# Changing a nanobody at its interface with Enterococcus adenylate kinase

The surface this nanobody covered was mostly helical, bordered by loops and a bit of strand, with charged side chains interspersed among hydrophobic ones. It belongs to adenylate kinase from Enterococcus, although the sequence may represent just one domain.

Target: MRRNTKKAKFFIALVKKYQMSPFYSFEILKEIYLYKVTDREISGLLNALKNDELLETNQKRITRSGRVQYIWKLTEKGMIEYHRLMEL

Starting nanobody: QVQLQESGGGLVQAGESLRLSCAASGGTISDYMMGWFRQAPGKEREFVASIGRSGSGHYAMDFVKGRFTISRDNSKNTLYLQMNSLKPEDTAVYYCAAVYDGGSTSPSAWKIYWGQGTQVTVSS

Numbering runs sequentially along each chain and follows no antibody scheme. The main target helix ran through E76, K77, M79, I80, E81, Y82, H83, R84 and E87, flanked by patches around Q19 and M20 and around D52 to L54. All structures and binding outcomes here were computed, not measured.

Each mutant was built on the best design so far and compared with it. Changes always refer to the nanobody.

## S108D

S108 in CDR3 rested against the target's E53, and this mutant replaced it with aspartate. Predicted binding was reduced. No reliable placement emerged, but a carboxylate beside the target's acidic D52 and E53 would plausibly be repelled. The starting design stayed.

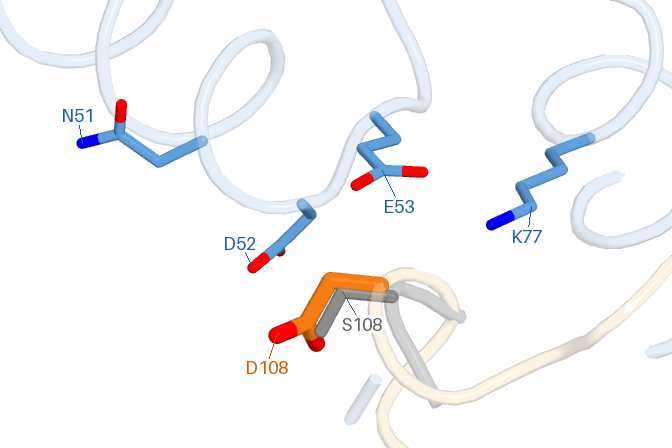
S108D near target N51, D52, E53 and K77, with the old side chain in gray, the new one in orange and target residues in blue. The close-ups each come from a single predicted structure, whose polar contacts are dashed; only those that persist from model to model count as bonds in the text.

## M33Y/W110D

M33 in CDR1 lay against the target's R84. W110 in CDR3 contacted target I80, E81 and R84, and its backbone hydrogen-bonded to K77.

The modelled interaction got much weaker, leaving the binding geometry uncertain. Aspartate would remove a broad contact surface and bring negative charge near E81, while tyrosine might crowd the helix. Either could have been responsible, and neither was kept.

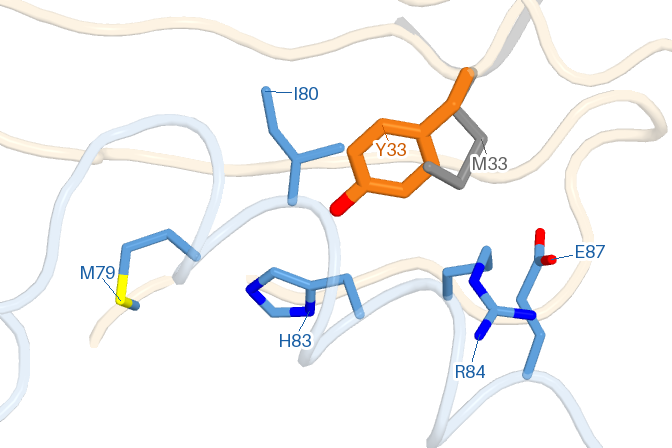
M33Y, with the mutant laid onto the earlier pose, near target M79, I80, H83, R84 and E87.

## S50A

S50 in CDR2 touched the target's H83, and alanine removed its hydroxyl. Predicted binding was essentially unchanged. A50 still touched H83, suggesting that the serine hydroxyl contributed little in this design. Serine was retained.

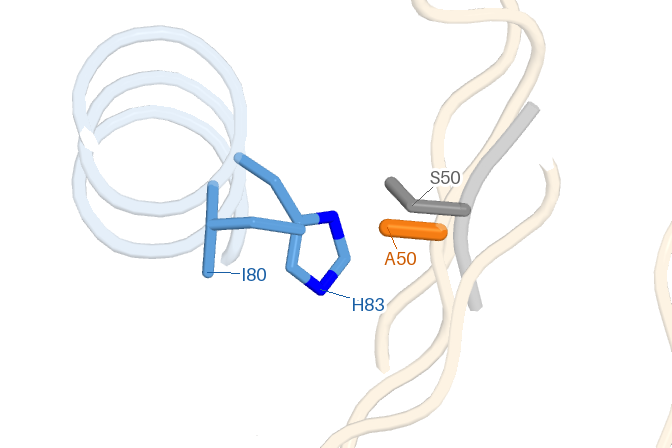
S50A beside target I80 and H83.

## W110R

Here arginine replaced the CDR3 tryptophan that spanned the target's I80, E81 and R84. The mutant was about as good a predicted binder as the starting design.

R110 kept the backbone hydrogen bond to K77 and formed a salt bridge with E81, but it lost I80 and lay against the like-charged R84. Elsewhere, nanobody D101 paired with target R84 while approaching the acidic E87, S108 gained a backbone bond with target D52, and P107 lost its bond to target K77. Gains and losses probably cancelled, and W110 stayed.

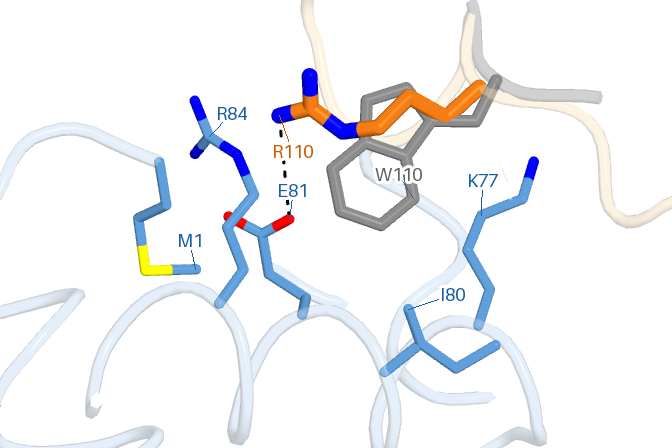
W110R among target M1, K77, I80, E81 and R84.

## H58N

H58 in CDR2, which only grazed the target's H83 and E87, became asparagine. This made no appreciable difference to predicted binding. N58 still brushed H83, and the backbone of nanobody G57 gained a hydrogen bond to it. Exchanging one marginal polar contact for another apparently achieved little, so the change was dropped.

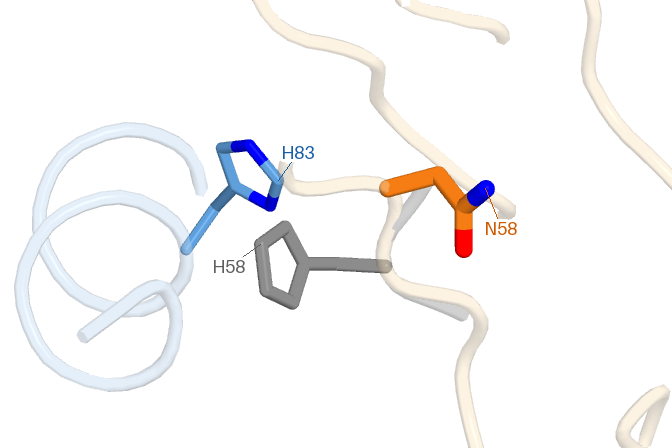
H58N near target H83, with the old nanobody laid onto the new pose.

## S108F

The CDR3 serine next to the target's E53 was changed to phenylalanine. This was predicted to diminish binding, and the complex could not be modelled with confidence. Since both an acid and a neutral ring fared poorly here, charge was probably not the whole story: this spot may simply suit a small side chain. S108 remained.

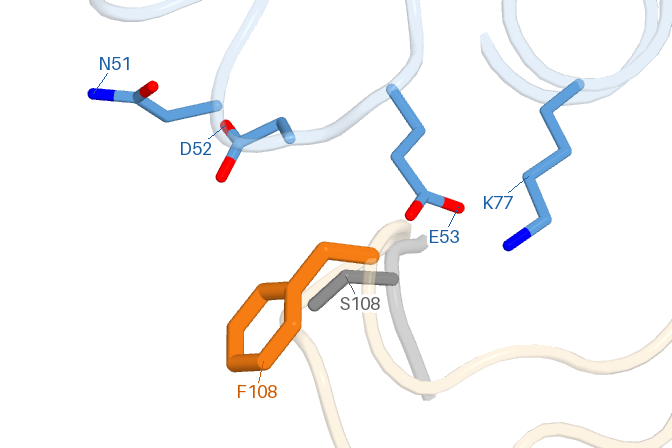
S108F beside target N51, D52, E53 and K77.

## P107K

P107 in CDR3 nestled against the target's L54 and E81, with a backbone hydrogen bond to K77. Lysine took its place.

Predicted binding fell sharply, with no dependable pose to inspect. Lysine might seem a natural partner for E81, but proline offers a compact nonpolar ring and restricts the backbone. Losing those features probably outweighed any attraction, and the change was discarded.

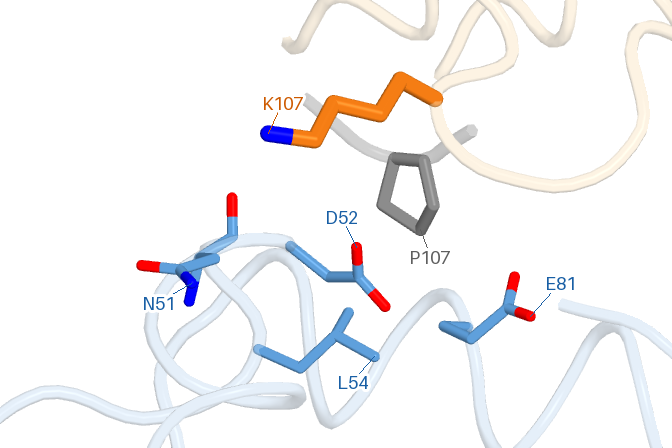
P107K, with the mutant laid onto the earlier pose, near target N51, D52, L54 and E81.

## T105P

T105 in CDR3, in light contact with the target's M1, was changed to proline. The modelled interaction was about as strong as before. P105 made the same glancing contact, consistent with a peripheral position where the threonine side chain did little. The starting design was still the best so far.

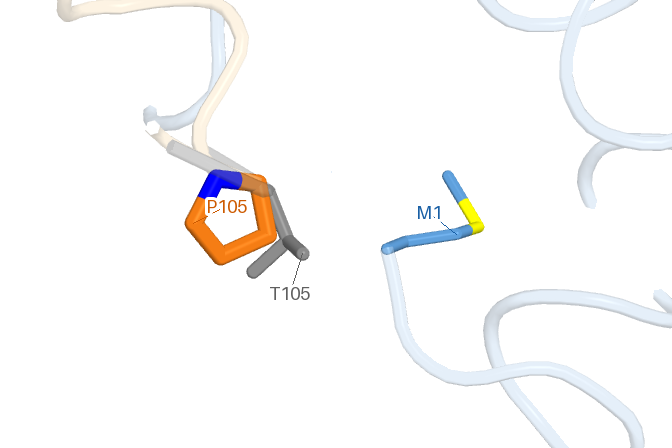
T105P near target M1.

## R53K/V99S

R53 in CDR2 had no consistent contact with the target, whereas V99 in CDR3 sat against its I80. With lysine and serine in their places, the nanobody was a much poorer predicted binder and had no well-defined placement.

Putting a small polar group against I80 is the more obvious suspect, because it sacrifices hydrophobic contact. R53K was not tested alone, however, so it cannot be cleared. Both were dropped.

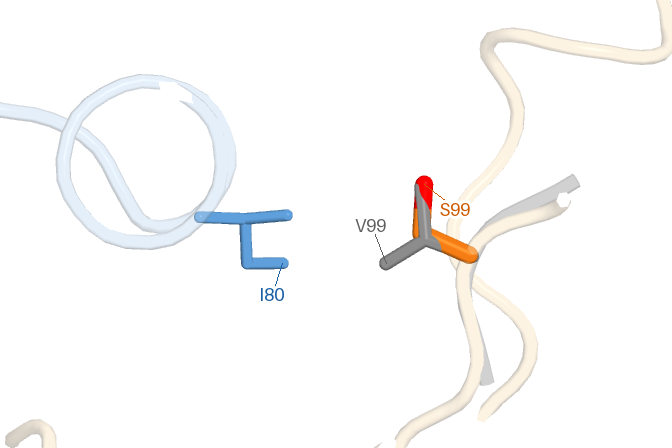
V99S, with the mutant laid onto the earlier pose, beside target I80.

## S50T

This change added a methyl group to the CDR2 serine touching the target's H83. Predicted binding was improved, and the mutant became the best design so far.

T50 lay against H83 and hydrogen-bonded to it through both side chain and backbone. Nanobody S54 also gained a hydrogen bond to target E87, the S56 backbone gained one to H83, and framework F47 reached target M20. Given that alanine had been neutral, threonine's branched shape may have filled the space better and held the hydroxyl in a useful orientation.

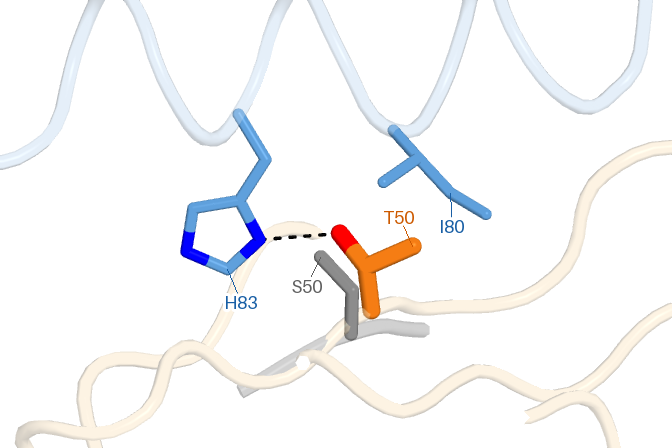
S50T next to target I80 and H83.

## T105D/I112V

In the design carrying T50, T105 shared a backbone hydrogen bond with the target's M1, and I112 in CDR3 leaned on target E76 and K77. They became aspartate and valine.

The pair was predicted to diminish binding greatly, and no trustworthy pose resulted. Valine may have been too short to cover the nonpolar stem of K77, or aspartate may have disturbed the loop. The effects could not be separated, and neither change was kept.

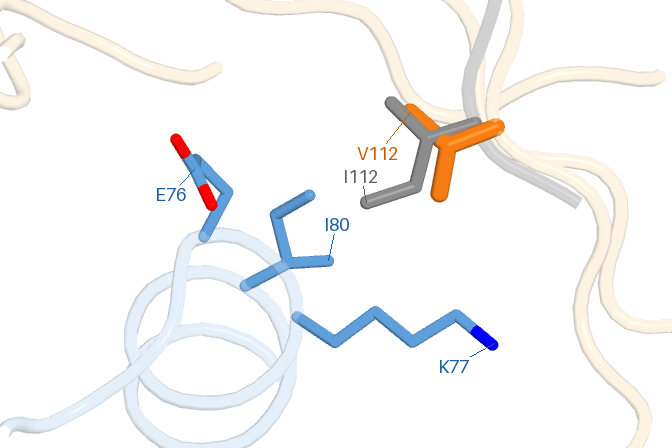
I112V beside target E76, K77 and I80.

## I51G

I51 in CDR2 made only a faint contact with the target's H83, and glycine removed its side chain. The modelled interaction got weaker.

G51 had no persistent target contact. Nanobody M61 gained target M79, but M33 lost H83, and both F37 and F47 lost the target's M20. Such scattered losses suggest that isoleucine supported the nanobody's own structure and so positioned other residues. I51 was retained.

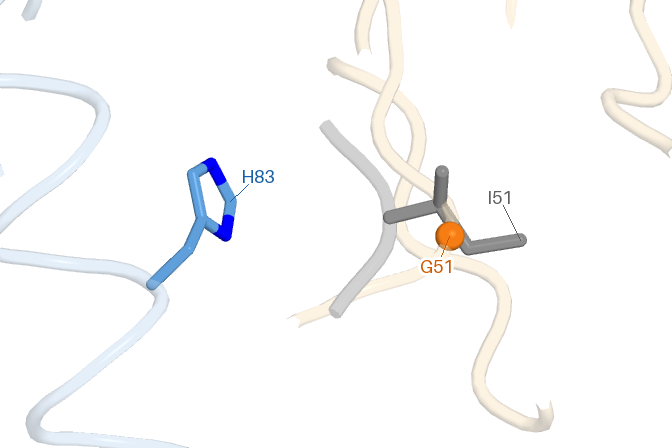
I51G near target H83.

## I51M/G52K

Both of these CDR2 residues skimmed the target's H83, and G52 also skimmed E87. Substituting methionine and lysine gave a poorer predicted binder.

M51 made no lasting target contact, and K52 lay against E87 without a salt bridge. Nanobody E44 picked up target P22, but T50 lost its hydrogen bond to H83, M33 lost H83 as well, and F47 lost M20. Either change might have shifted CDR2 away from its fit on the helix. Neither was carried forward.

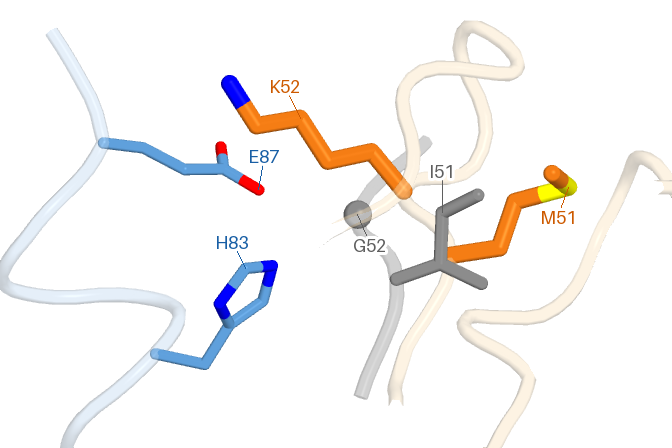
I51M/G52K near target H83 and E87.

## H58F/T105R

With T50 present, H58 rested on the target's Y82 and H83, while T105 had its backbone bond with target M1. Phenylalanine and arginine replaced them. Together they were predicted to boost binding, making this the best design so far.

F58 kept Y82 and H83 and extended to target V15. The backbones of nanobody R53 and S54 gained hydrogen bonds to target E87, although E44 lost some close contact with K73. R105 sat near the target's R2, an unpromising pairing of like charges. A hydrophobic ring suits V15 and Y82, so F58 is the more plausible contributor, but neither change was tested alone.

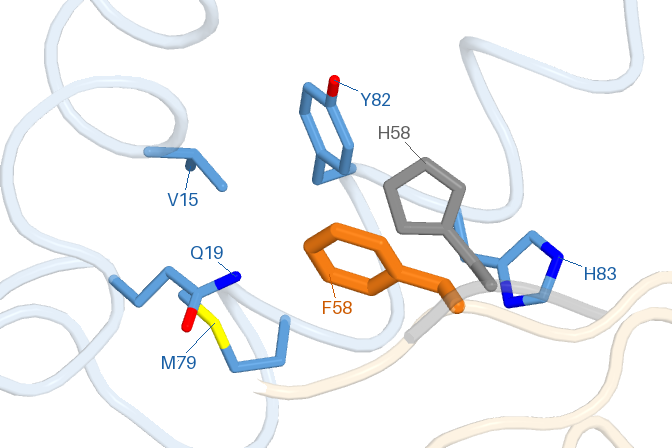
H58F among target V15, Q19, M79, Y82 and H83.

## R53L/P107G

The backbone of R53 now bonded to the target's E87, and P107 still contacted target L54, E81 and K77. They were changed to leucine and glycine.

Predicted binding was greatly reduced, and the pose became unreliable. Glycine would remove the ring against L54 and loosen CDR3, in keeping with the P107K result, though R53L may have contributed too. Both were rejected.

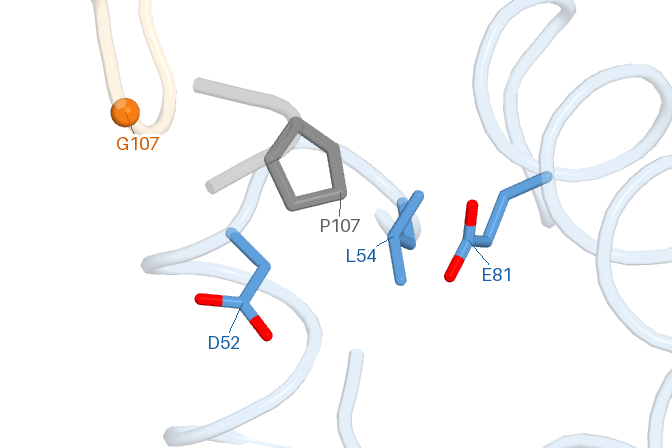
P107G, with the mutant laid onto the earlier pose, near target D52, L54 and E81.

## T50S/G57R

T50 touched and hydrogen-bonded to the target's H83, which G57 in CDR2 only brushed. This mutant restored serine at 50 and placed arginine at 57. The modelled interaction got far weaker.

S50 kept both kinds of contact with H83, while R57 merely grazed H83 and E87. Nanobody F47 lost target Q19 and M20, and R53 lost its bond to E87. New contacts from nanobody E44 to P22 and K73, and from Y59 to Y82, evidently did not compensate. Losing threonine's methyl group, glycine's backbone freedom or both may have tilted the nanobody. T50 and G57 stayed.

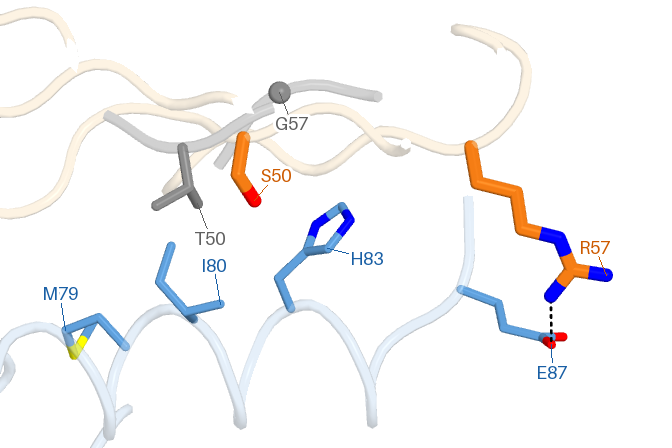
T50S/G57R near target M79, I80, H83 and E87.

## S108F/W110Y

S108 lay against the target's D52 and E53, with a backbone bond to D52. W110 contacted target E81 and R84 and bonded through its backbone to K77. With phenylalanine and tyrosine there, predicted binding dropped steeply, and no convincing complex emerged.

S108F had already been unfavorable alone in the starting design, so crowding at 108 probably played a part. Tyrosine's own effect remained unknown, especially since arginine had been tolerated at 110. Neither change was adopted.

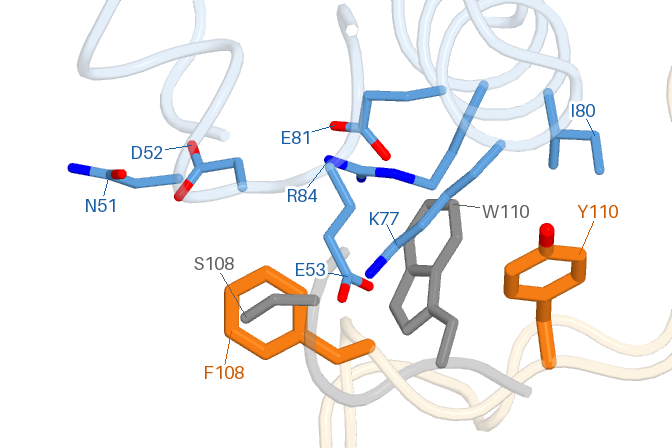
S108F/W110Y near target N51, D52, E53, K77, I80, E81 and R84.

## R105K/I112Y

R105 sat near the target's R2, and I112 rested on target K77. Changing them to lysine and tyrosine produced a far poorer predicted binder, with no secure placement. Lysine preserved the charge at 105, so an oversized ring at 112 seems the likelier cause, though the pairing leaves this unproven. Both were dropped.

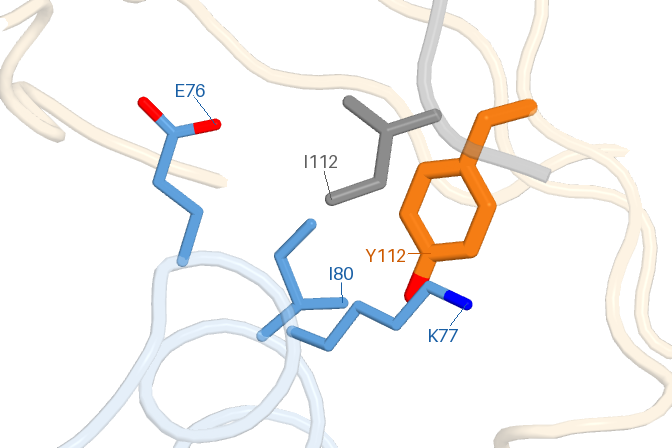
I112Y beside target E76, K77 and I80.

## I112R

Arginine alone replaced the isoleucine against the target's K77. This was predicted to diminish binding severely, and the pose was again uncertain. Arginine could in principle have paired with target E76, but it would also bring positive charge toward K77. Together with the valine and tyrosine mutants, this suggested that isoleucine's size and nonpolar shape suited the site. I112 stayed.

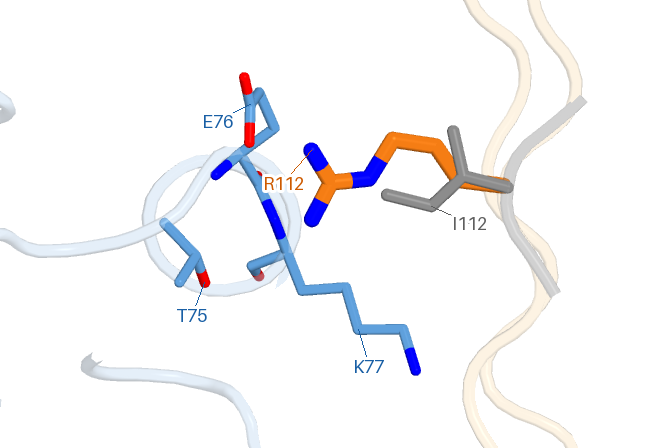
I112R, with the mutant laid onto the earlier pose, near target T75, E76 and K77.

## What this target wants from a binder

The best design overall carried S50T/H58F/T105R. It was a far better predicted binder than the starting nanobody, and its interface was modelled with confidence.

Final nanobody: QVQLQESGGGLVQAGESLRLSCAASGGTISDYMMGWFRQAPGKEREFVATIGRSGSGFYAMDFVKGRFTISRDNSKNTLYLQMNSLKPEDTAVYYCAAVYDGGSRSPSAWKIYWGQGTQVTVSS

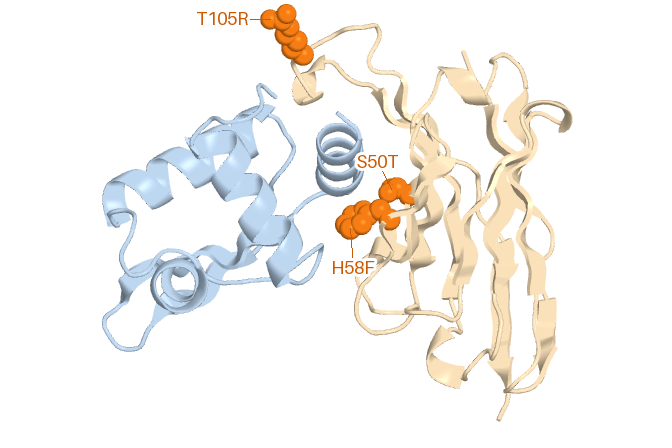
The whole final complex, with the target in pale blue, the nanobody in pale orange and side chains that differ from the start as orange spheres.

The predictions favor close coverage of the target helix from E76 to E87. In CDR2, that means threonine at 50 against H83, backbone and serine hydrogen bonds to H83 and E87, and probably a hydrophobic ring at 58 against V15 and Y82. I51 appears to support this arrangement. Mutants that enlarged G52 or G57 were poorer predicted binders, though each carried another change.

In CDR3, the predictions favor proline at 107 against target L54 and E81, a small serine at 108 beside D52 and E53, and isoleucine at 112 against K77. Nonpolar contact with target I80, supplied by V99 and CDR1's M33, also looks worth keeping. Position 110 accepted tryptophan or arginine, both long enough to reach E81 and R84, while 105 showed no clear side-chain requirement. The framework completed the modelled interface, with F37 and F47 against target M20, W114 against E76, and salt bridges from E44 to K73 and R45 to E76, although none of these positions was varied.

The predictions argue against acid or bulk at 108, removing the proline at 107 or the side chain at 51, and trading snug nonpolar contacts for charges just because an opposite charge lies nearby.